Designing a nanobody against a Halobacillus methyltransferase

The target is a methyltransferase from Halobacillus, or possibly one domain of it.

Target sequence: MCPVTPHESLNNEKIVNLYYFLLTNIYLRKLSESMFHETSLLEATAKKRGFHLNYYKKTVHPRNPIQILILVQKSD

Starting nanobody sequence: QVQLVESGGGLVQAGGSLRLSCTASGRTFDDYAMAWFRQAPGKEREFLATVYGEGDRTYYMDSVKGRFTISRDKGKNTVYLQMDSLKPEDTAVYYCTAFDLSERPRYYWGQGTQVTVSS

Backbone model:
Amino acid sequence: MCPVTPHESLNNEKIVNLYYFLLTNIYLRKLSESMFHETSLLEATAKKRGFHLNYYKKTVHPRNPIQILILVQKSD
Amino acid sequence: QVQLVESGGGLVQAGGSLRLSCTASGRTFDDYAMAWFRQAPGKEREFLATVYGEGDRTYYMDSVKGRFTISRDKGKNTVYLQMDSLKPEDTAVYYCTAFDLSERPRYYWGQGTQVTVSS
């Protein structure tokens, strides 16, 4: 039995949406970088399930919030 | 849709404590990341703490870590913010939020509750 991550009961859609939630709070709200530990746990959970999470930061407006774009890629 | 109602705000002396509550109507908290924000006059809205996931994982901003505690009671559809060792700089309107983790992710916001900490 593989080790269980803290988010194992969430389906893949919720994993992706939680990843988005955490990243937007980190970058848009300028929260502590220690929250990257939480995004790393979600990335590890995705990897165990056969897909990879990644993201881009995109500035939508020079003085306004960064847009976070999530990439979901199946593993081979 | 969910509606969030905060309560428990008020006037308190520095060093004192308050417990804020936020109760959801409509849907249960099972599919949400719950959070507290605050906004002082003339300042941007500030994230404070969140609780999410199966095991109620929590995260706190450094400015409130050790003084504030977020928790939730899924059976009562309620999230709490226990605020201890309050300082005048904690004076703000406090907002409960829910981020929907389901098919159409979005934030829901409460109307806010005023917390005033006197020196």

All structures and shifts in binding described here are computed predictions, not laboratory measurements.

The first candidate makes the change F99L in the binder's CDR3 loop (residues are numbered sequentially along each chain, not by an antibody scheme). If I had to sum up its predicted binding in a word, it'd be worse. The comparison is always with the baseline, the best design so far, which for now is the starting nanobody. Neither the Phe99 nor the Leu99 version has a reliable placement on the target, so contacts cannot explain the result.

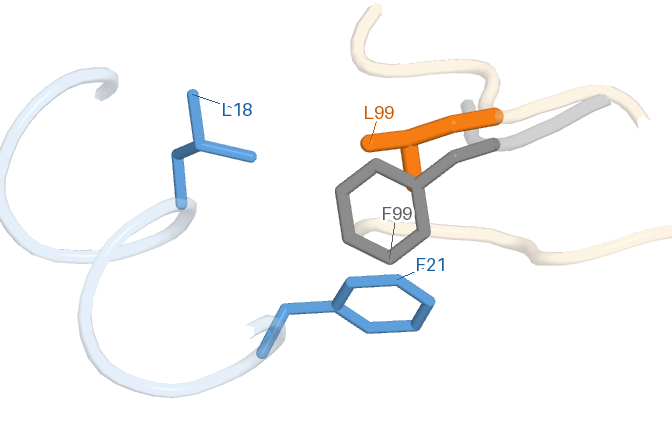
F99L, with the old binder overlaid on the new pose, showing the old side chain in gray, the new one in orange, and target Leu18 and Phe21 in blue. The close-ups each come from a single predicted structure, whose polar contacts are dashed; a bond that most other predictions lack is treated as absent in the text.

The next candidate tries F99V at the same position. Computationally, it binds unfavorably compared with the baseline. Valine is shorter than leucine and branches closer to the backbone, but the pose is again too uncertain to say whether that matters. Phe99 stays.

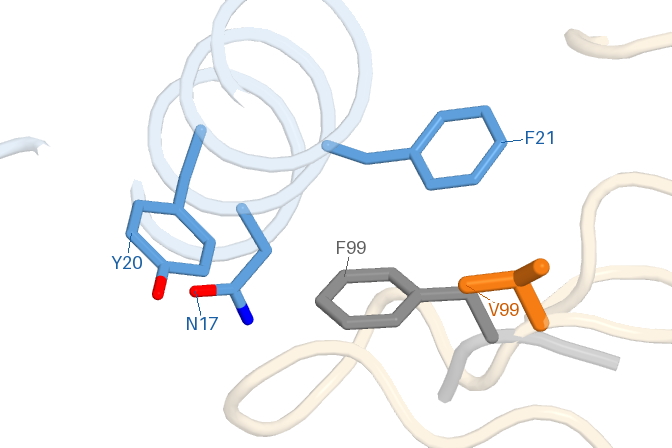
F99V beside target Asn17, Tyr20 and Phe21.

Under G53A, in CDR2, predicted binding to the target is worse. Alanine adds a methyl group and restricts the backbone shapes that glycine allows. That could matter in a loop, though without a dependable pose before or after the change it remains a guess.

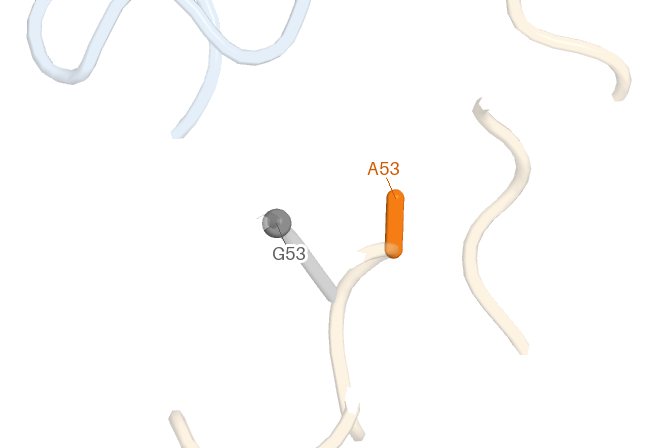
G53A, with the old binder overlaid on the new pose and no target residue near enough to draw.

In a word, the prediction for S102P, in CDR3, is worse. Proline removes both serine's hydroxyl and the backbone NH, and it stiffens the chain. The binder still has no clear placement, so no particular interaction can be blamed.

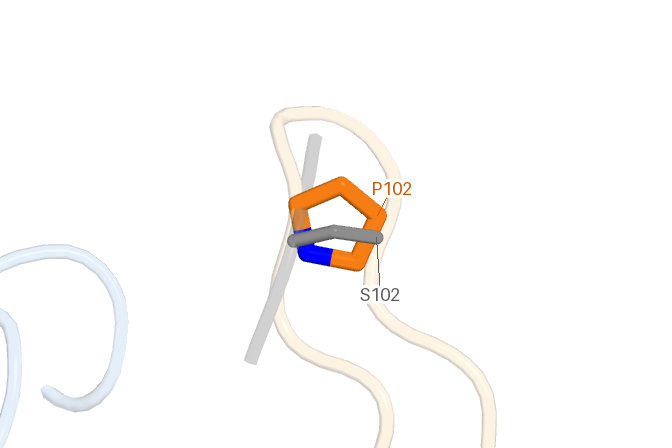
S102P, with the old binder overlaid on the new pose and no target residue within drawing range.

The binder carrying A33I/S102K is computed to bind less favorably than the baseline. It gains a branched hydrophobic side chain in CDR1 and a positive charge in CDR3. There are no trustworthy contacts to inspect, and because the changes arrive together, either or both could be responsible.

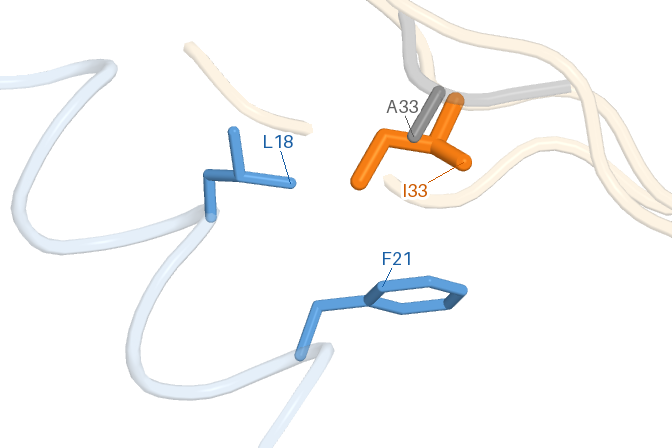
The A33I change of A33I/S102K, with target Leu18 and Phe21.

Under F99V/R104K, both in CDR3, modelled binding is worse, and the pose remains unresolved. Lysine keeps the positive charge of the binder's Arg104 on a smaller end group. F99V is already unfavorable alone, so we learn only that adding R104K does not bring it back to the level of the baseline.

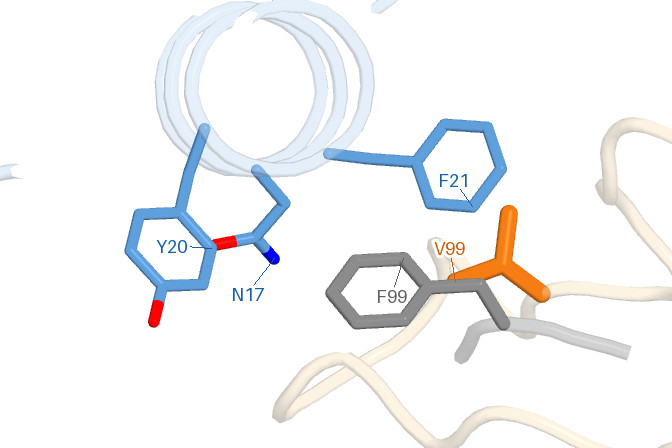
The F99V change of F99V/R104K, with target Asn17, Tyr20 and Phe21.

If I had to sum up the predicted binding of Y52M/E103L in a word, it'd be better. The nanobody now takes up a pose definite enough to read. In CDR2, Met52 rests against Glu38, on a helix of the target, while Leu103 in CDR3 makes no consistent contact. A flexible methionine may fit along the carbon portion of the glutamate more easily than a tyrosine ring does. Still, a residue can shape a loop without touching the target, so this candidate alone cannot divide the credit. Both changes enter the baseline.

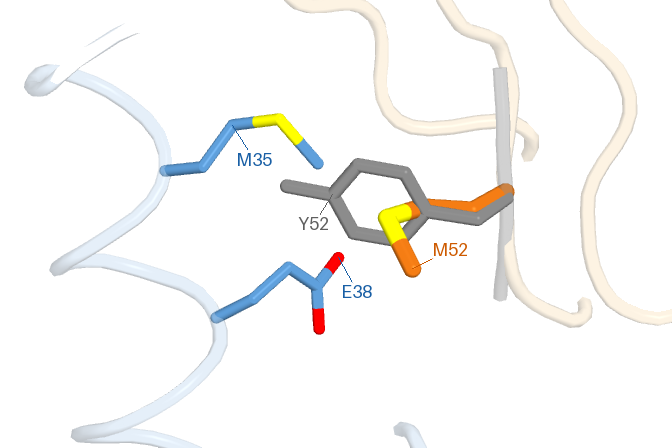
The Y52M change of Y52M/E103L, with the old binder overlaid on the new pose near target Met35 and Glu38.

Computationally, the binder carrying R57T/Y59R, both in CDR2, binds far less favorably than this new baseline. Before the changes, binder Arg57 lies against target Pro6 and Leu41 and forms a salt bridge with Glu38. Binder Tyr59 covers target Ser34, Met35, His37 and Glu38, and also hydrogen bonds to that glutamate. Afterwards the pose is no longer reliable. Threonine is short and uncharged, and an arginine two positions along apparently cannot stand in for the original pair, although the cost of each change is not separated here.

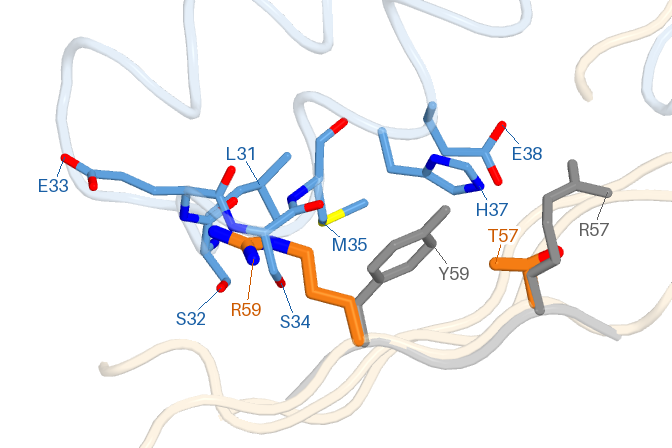
R57T/Y59R overlaid on the baseline pose, with target residues including Ser34, Met35, His37 and Glu38.

Under M52K, binding is predicted to be far worse. The binder's Met52 touches target Glu38, so a lysine might seem to offer a salt bridge, yet the candidate loses its defined placement. One plausible reading is that Glu38 already has partners in the binder's Arg57 and Tyr59, and another positive charge in this confined spot costs more in lost hydration than it returns. A nearby acid does not guarantee that a basic residue will fit.

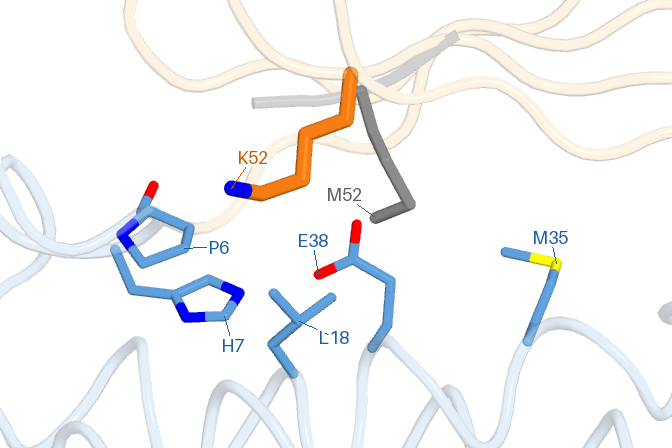
M52K overlaid on the baseline pose, with target Pro6, His7, Leu18, Met35 and Glu38.

Summed up briefly, the prediction for Y32S, in CDR1, is far worse. The binder's Tyr32 hydrogen bonds to target His7 and presses against His7, Leu10 and Leu18. With serine there, no convincing pose emerges. Serine keeps a hydroxyl, but it probably can neither reach the histidine nor cover the two leucines as the ring does.

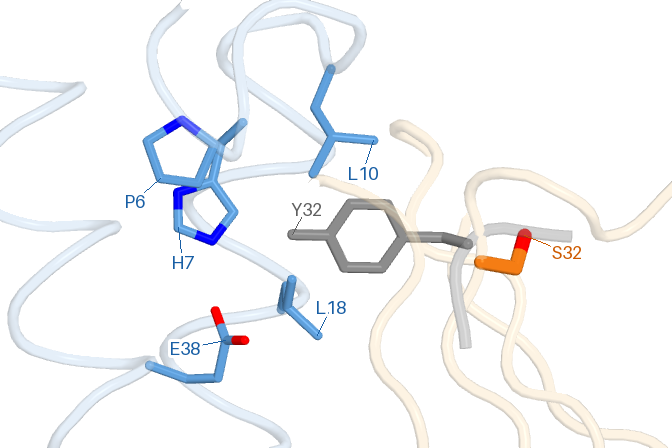
Y32S overlaid on the baseline pose, with target Pro6, His7, Leu10, Leu18 and Glu38.

The binder carrying Y59I compares unfavorably with the baseline in computed binding. Tyr59 spreads across target Ser34, Met35, His37 and Glu38, whereas the isoleucine version cannot be placed with confidence. Isoleucine is hydrophobic but has no flat ring and no hydroxyl to offer Glu38, which suggests that hydrophobicity alone does not satisfy this stretch of helix.

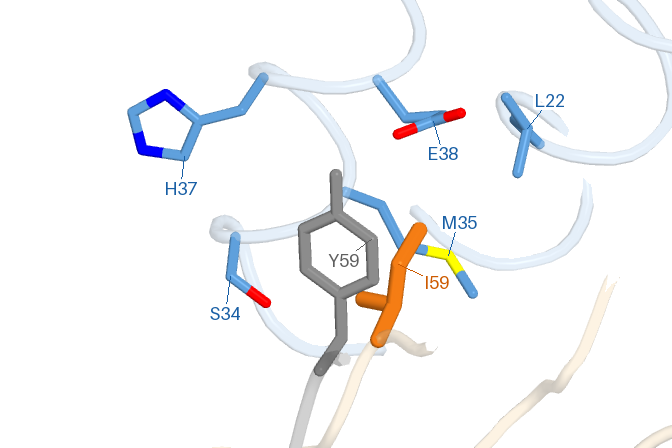
Y59I with target Leu22, Ser34, Met35, His37 and Glu38.

Under M52Y, expected binding is worse. The pose in which binder Met52 meets target Glu38 gives way to an uncertain one. This is a useful control, because it restores the original tyrosine while keeping Leu103, and so shows that Met52 itself contributes to the earlier gain. With lysine also disfavored, the site seems to suit a slim, uncharged side chain. Whether Leu103 helps remains unknown.

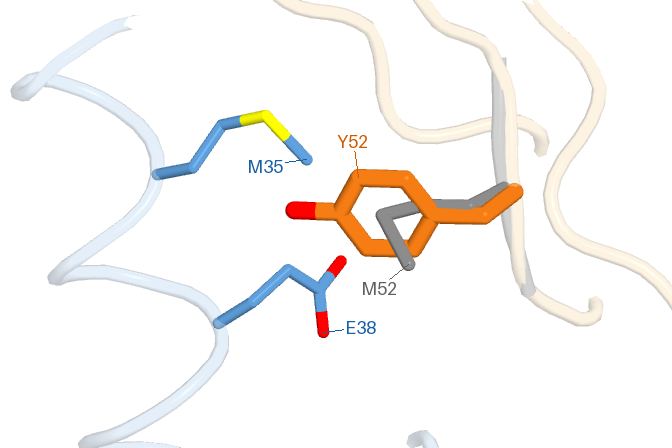
M52Y overlaid on the baseline pose, with target Met35 and Glu38.

My one-word summary of the prediction for Y32F is worse. Phenylalanine keeps the ring that meets target His7, Leu10 and Leu18 and gives up only the hydroxyl, yet the binder's placement becomes doubtful. The hydrogen bond to His7 is therefore likely to matter. Read alongside the larger loss with serine, this suggests that position 32 needs both the ring and the polar tip of tyrosine.

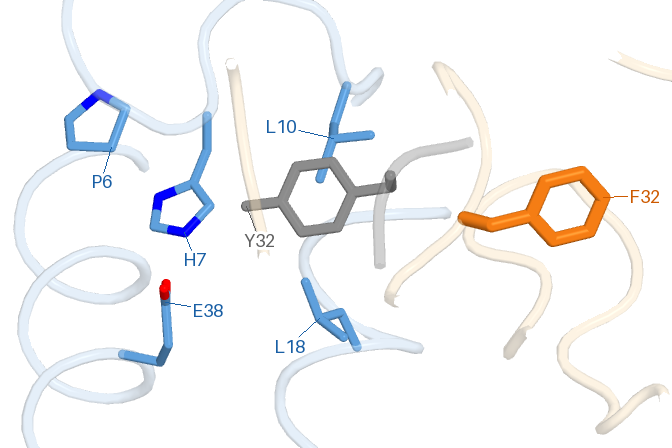
Y32F overlaid on the baseline pose, with target Pro6, His7, Leu10, Leu18 and Glu38.

Computationally, the binder carrying A33M, in CDR1, binds favorably compared with the baseline. Ala33 has no lasting contact with the target, while Met33 reaches a hydrophobic cluster formed by Phe21 and Leu22 on a target helix and Leu31 on a loop. The binder's framework residue Phe47 also picks up a contact with target Ser32. The long, flexible side chain probably fills space that alanine leaves empty. The earlier isoleucine at this position is not a clean comparison, since it comes paired with S102K in the starting design. A33M joins Y52M/E103L in the baseline.

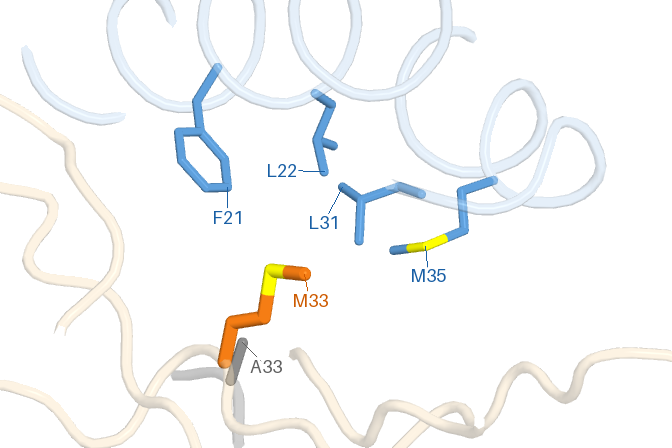
A33M with target Phe21, Leu22, Leu31 and Met35.

Under G55Y, in CDR2, predicted binding is essentially unaffected. Gly55 makes no regular contact, and the new tyrosine leans on Val4, in a loop near the start of the target chain. That contact may be too peripheral to count, or it may be offset by the loss of glycine's flexibility. An extra contact need not mean a better design, and the baseline keeps Gly55.

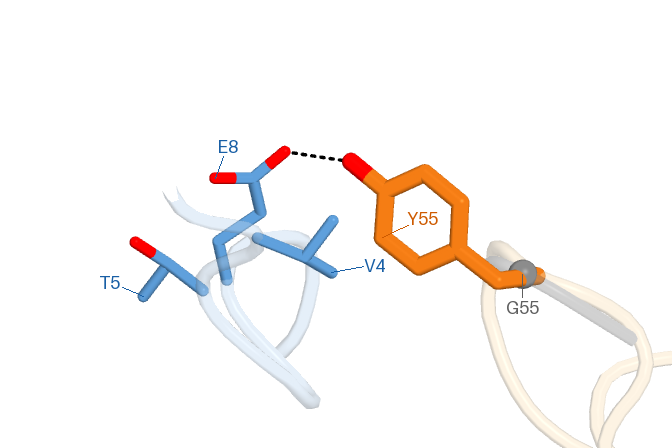
G55Y with target Val4, Thr5 and Glu8.

If I had to sum up the modelled binding of Y59L, it'd be far worse. The baseline's Tyr59 still lies along target Ser34, Met35, His37 and Glu38, and with leucine the binder has no dependable pose. Like isoleucine, leucine cannot supply an aromatic face or the hydrogen bond to Glu38. Both results point to a need for tyrosine's particular chemistry, though neither separates the ring from the hydroxyl.

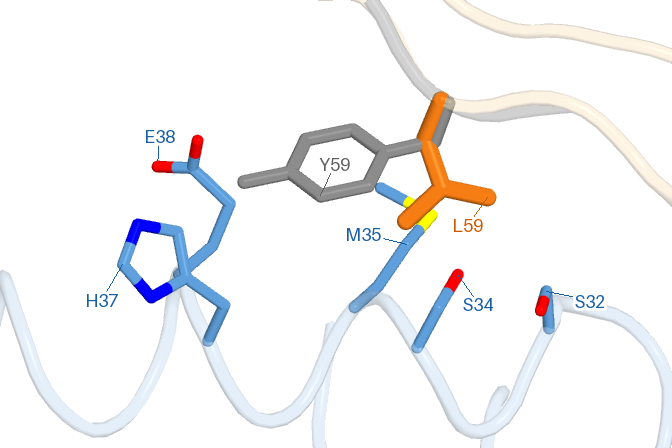
Y59L overlaid on the baseline pose, with target Ser32, Ser34, Met35, His37 and Glu38.

The binder carrying L101R, in CDR3, is computed to bind much less favorably than the baseline. Leu101 nestles among target Leu10, Lys14 and Leu18, and its backbone hydrogen bonds to Asn17. With arginine, the placement becomes unreliable. Arginine could in principle keep the backbone bond, so the likelier problem is its side chain, which brings a bulky positive charge to two leucines and an already positive lysine.

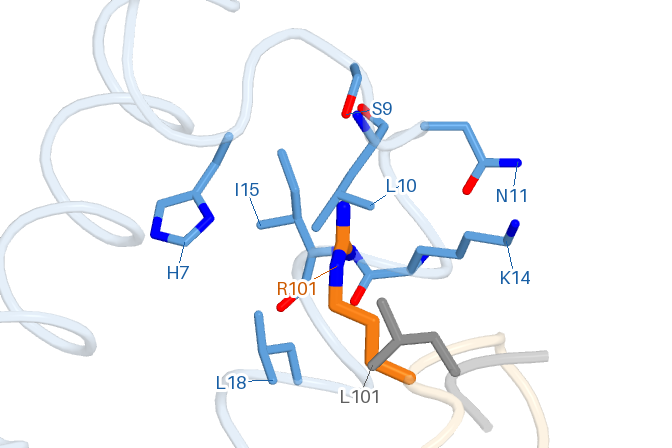
L101R overlaid on the baseline pose, with target residues including Leu10, Lys14, Ile15 and Leu18.

Under F99L, now made on the baseline carrying A33M/Y52M/E103L, predicted binding is better. The binder's Phe99 touches target Leu18 and Phe21, whereas Leu99 touches only Phe21, so the local contacts do not explain the gain. Elsewhere, binder Tyr32 adds a contact with target Pro6 and a hydrogen bond to Glu38, and binder Tyr60 gains a backbone hydrogen bond to target Ser32. In exchange, the binder's Met33, Phe47 and Met52 lose contacts with target Phe21, Ser32 and Leu18, respectively. The smaller side chain may let the nanobody settle into a position with better hydrogen bonding. F99L is carried forward. The same change is unfavorable in the starting design, which shows how much a result can depend on the surrounding sequence.

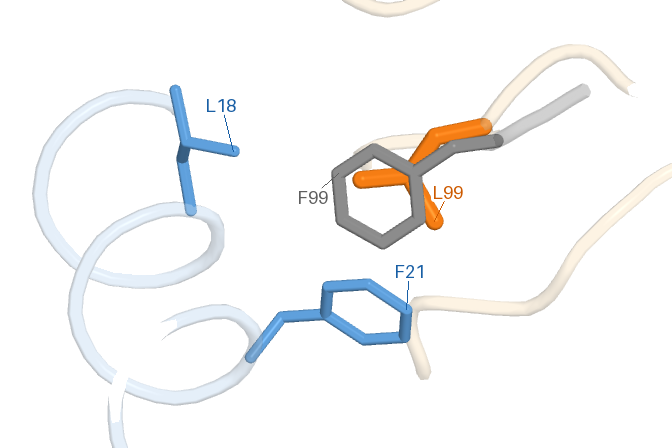
F99L with target Leu18 and Phe21.

In a word, the prediction for M33W is worse. In the current baseline, binder Met33 contacts target Leu22 and Leu31. Tryptophan keeps Leu31 but trades Leu22 for Phe21. Its broad, rigid ring probably follows the shape of this patch less well than a flexible chain does, and Met33 stays.

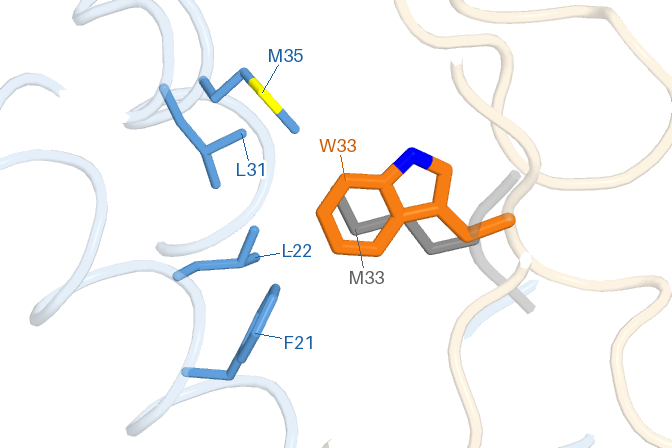
M33W with target Phe21, Leu22, Leu31 and Met35.

The best design overall carries A33M/Y52M/F99L/E103L. It is predicted to bind far better than the starting nanobody, with moderate confidence in the modelled interface.

Final nanobody sequence: QVQLVESGGGLVQAGGSLRLSCTASGRTFDDYMMAWFRQAPGKEREFLATVMGEGDRTYYMDSVKGRFTISRDKGKNTVYLQMDSLKPEDTAVYYCTALDLSLRPRYYWGQGTQVTVSS

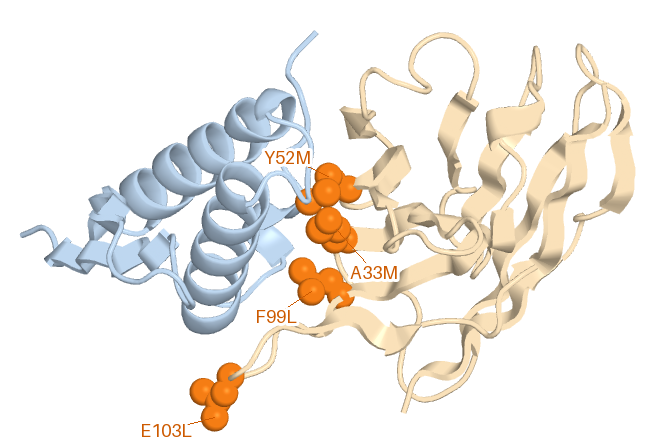
The whole final complex, with the target in pale blue, the binder in pale orange, and the side chains that differ from the start as orange spheres.

Against this target, the predictions favor a binder that combines polar bonds around Glu38 with well-fitted hydrophobic contacts nearby. The binder's Tyr32 and Tyr59 both hydrogen bond to that glutamate, with Tyr32 also bonding to target His7, and every replacement tried for either is disfavored. Binder Arg57 supplies the salt bridge to Glu38, although its contribution is never tested alone. Beside them, position 52 does better with flexible, neutral methionine than with tyrosine or lysine.

On the target's hydrophobic surface, the predictions favor binder Met33 against Leu22 and Leu31, and binder Leu101 against Leu10, Lys14 and Leu18. Binder Leu99 suits target Phe21 once the other retained changes are present. Further modelled support comes from the binder's Pro105 and Tyr107 on Phe21, from backbone hydrogen bonds linking its Leu101 and Ser102 to target Asn17, and from its framework residues Phe47, Tyr60 and Met61 along target Leu31 and Ser32. What the predictions advise against in the binder is a positive charge at 52 or 101, a ring as bulky as tryptophan's at 33, and the loss of tyrosine at 32 or 59.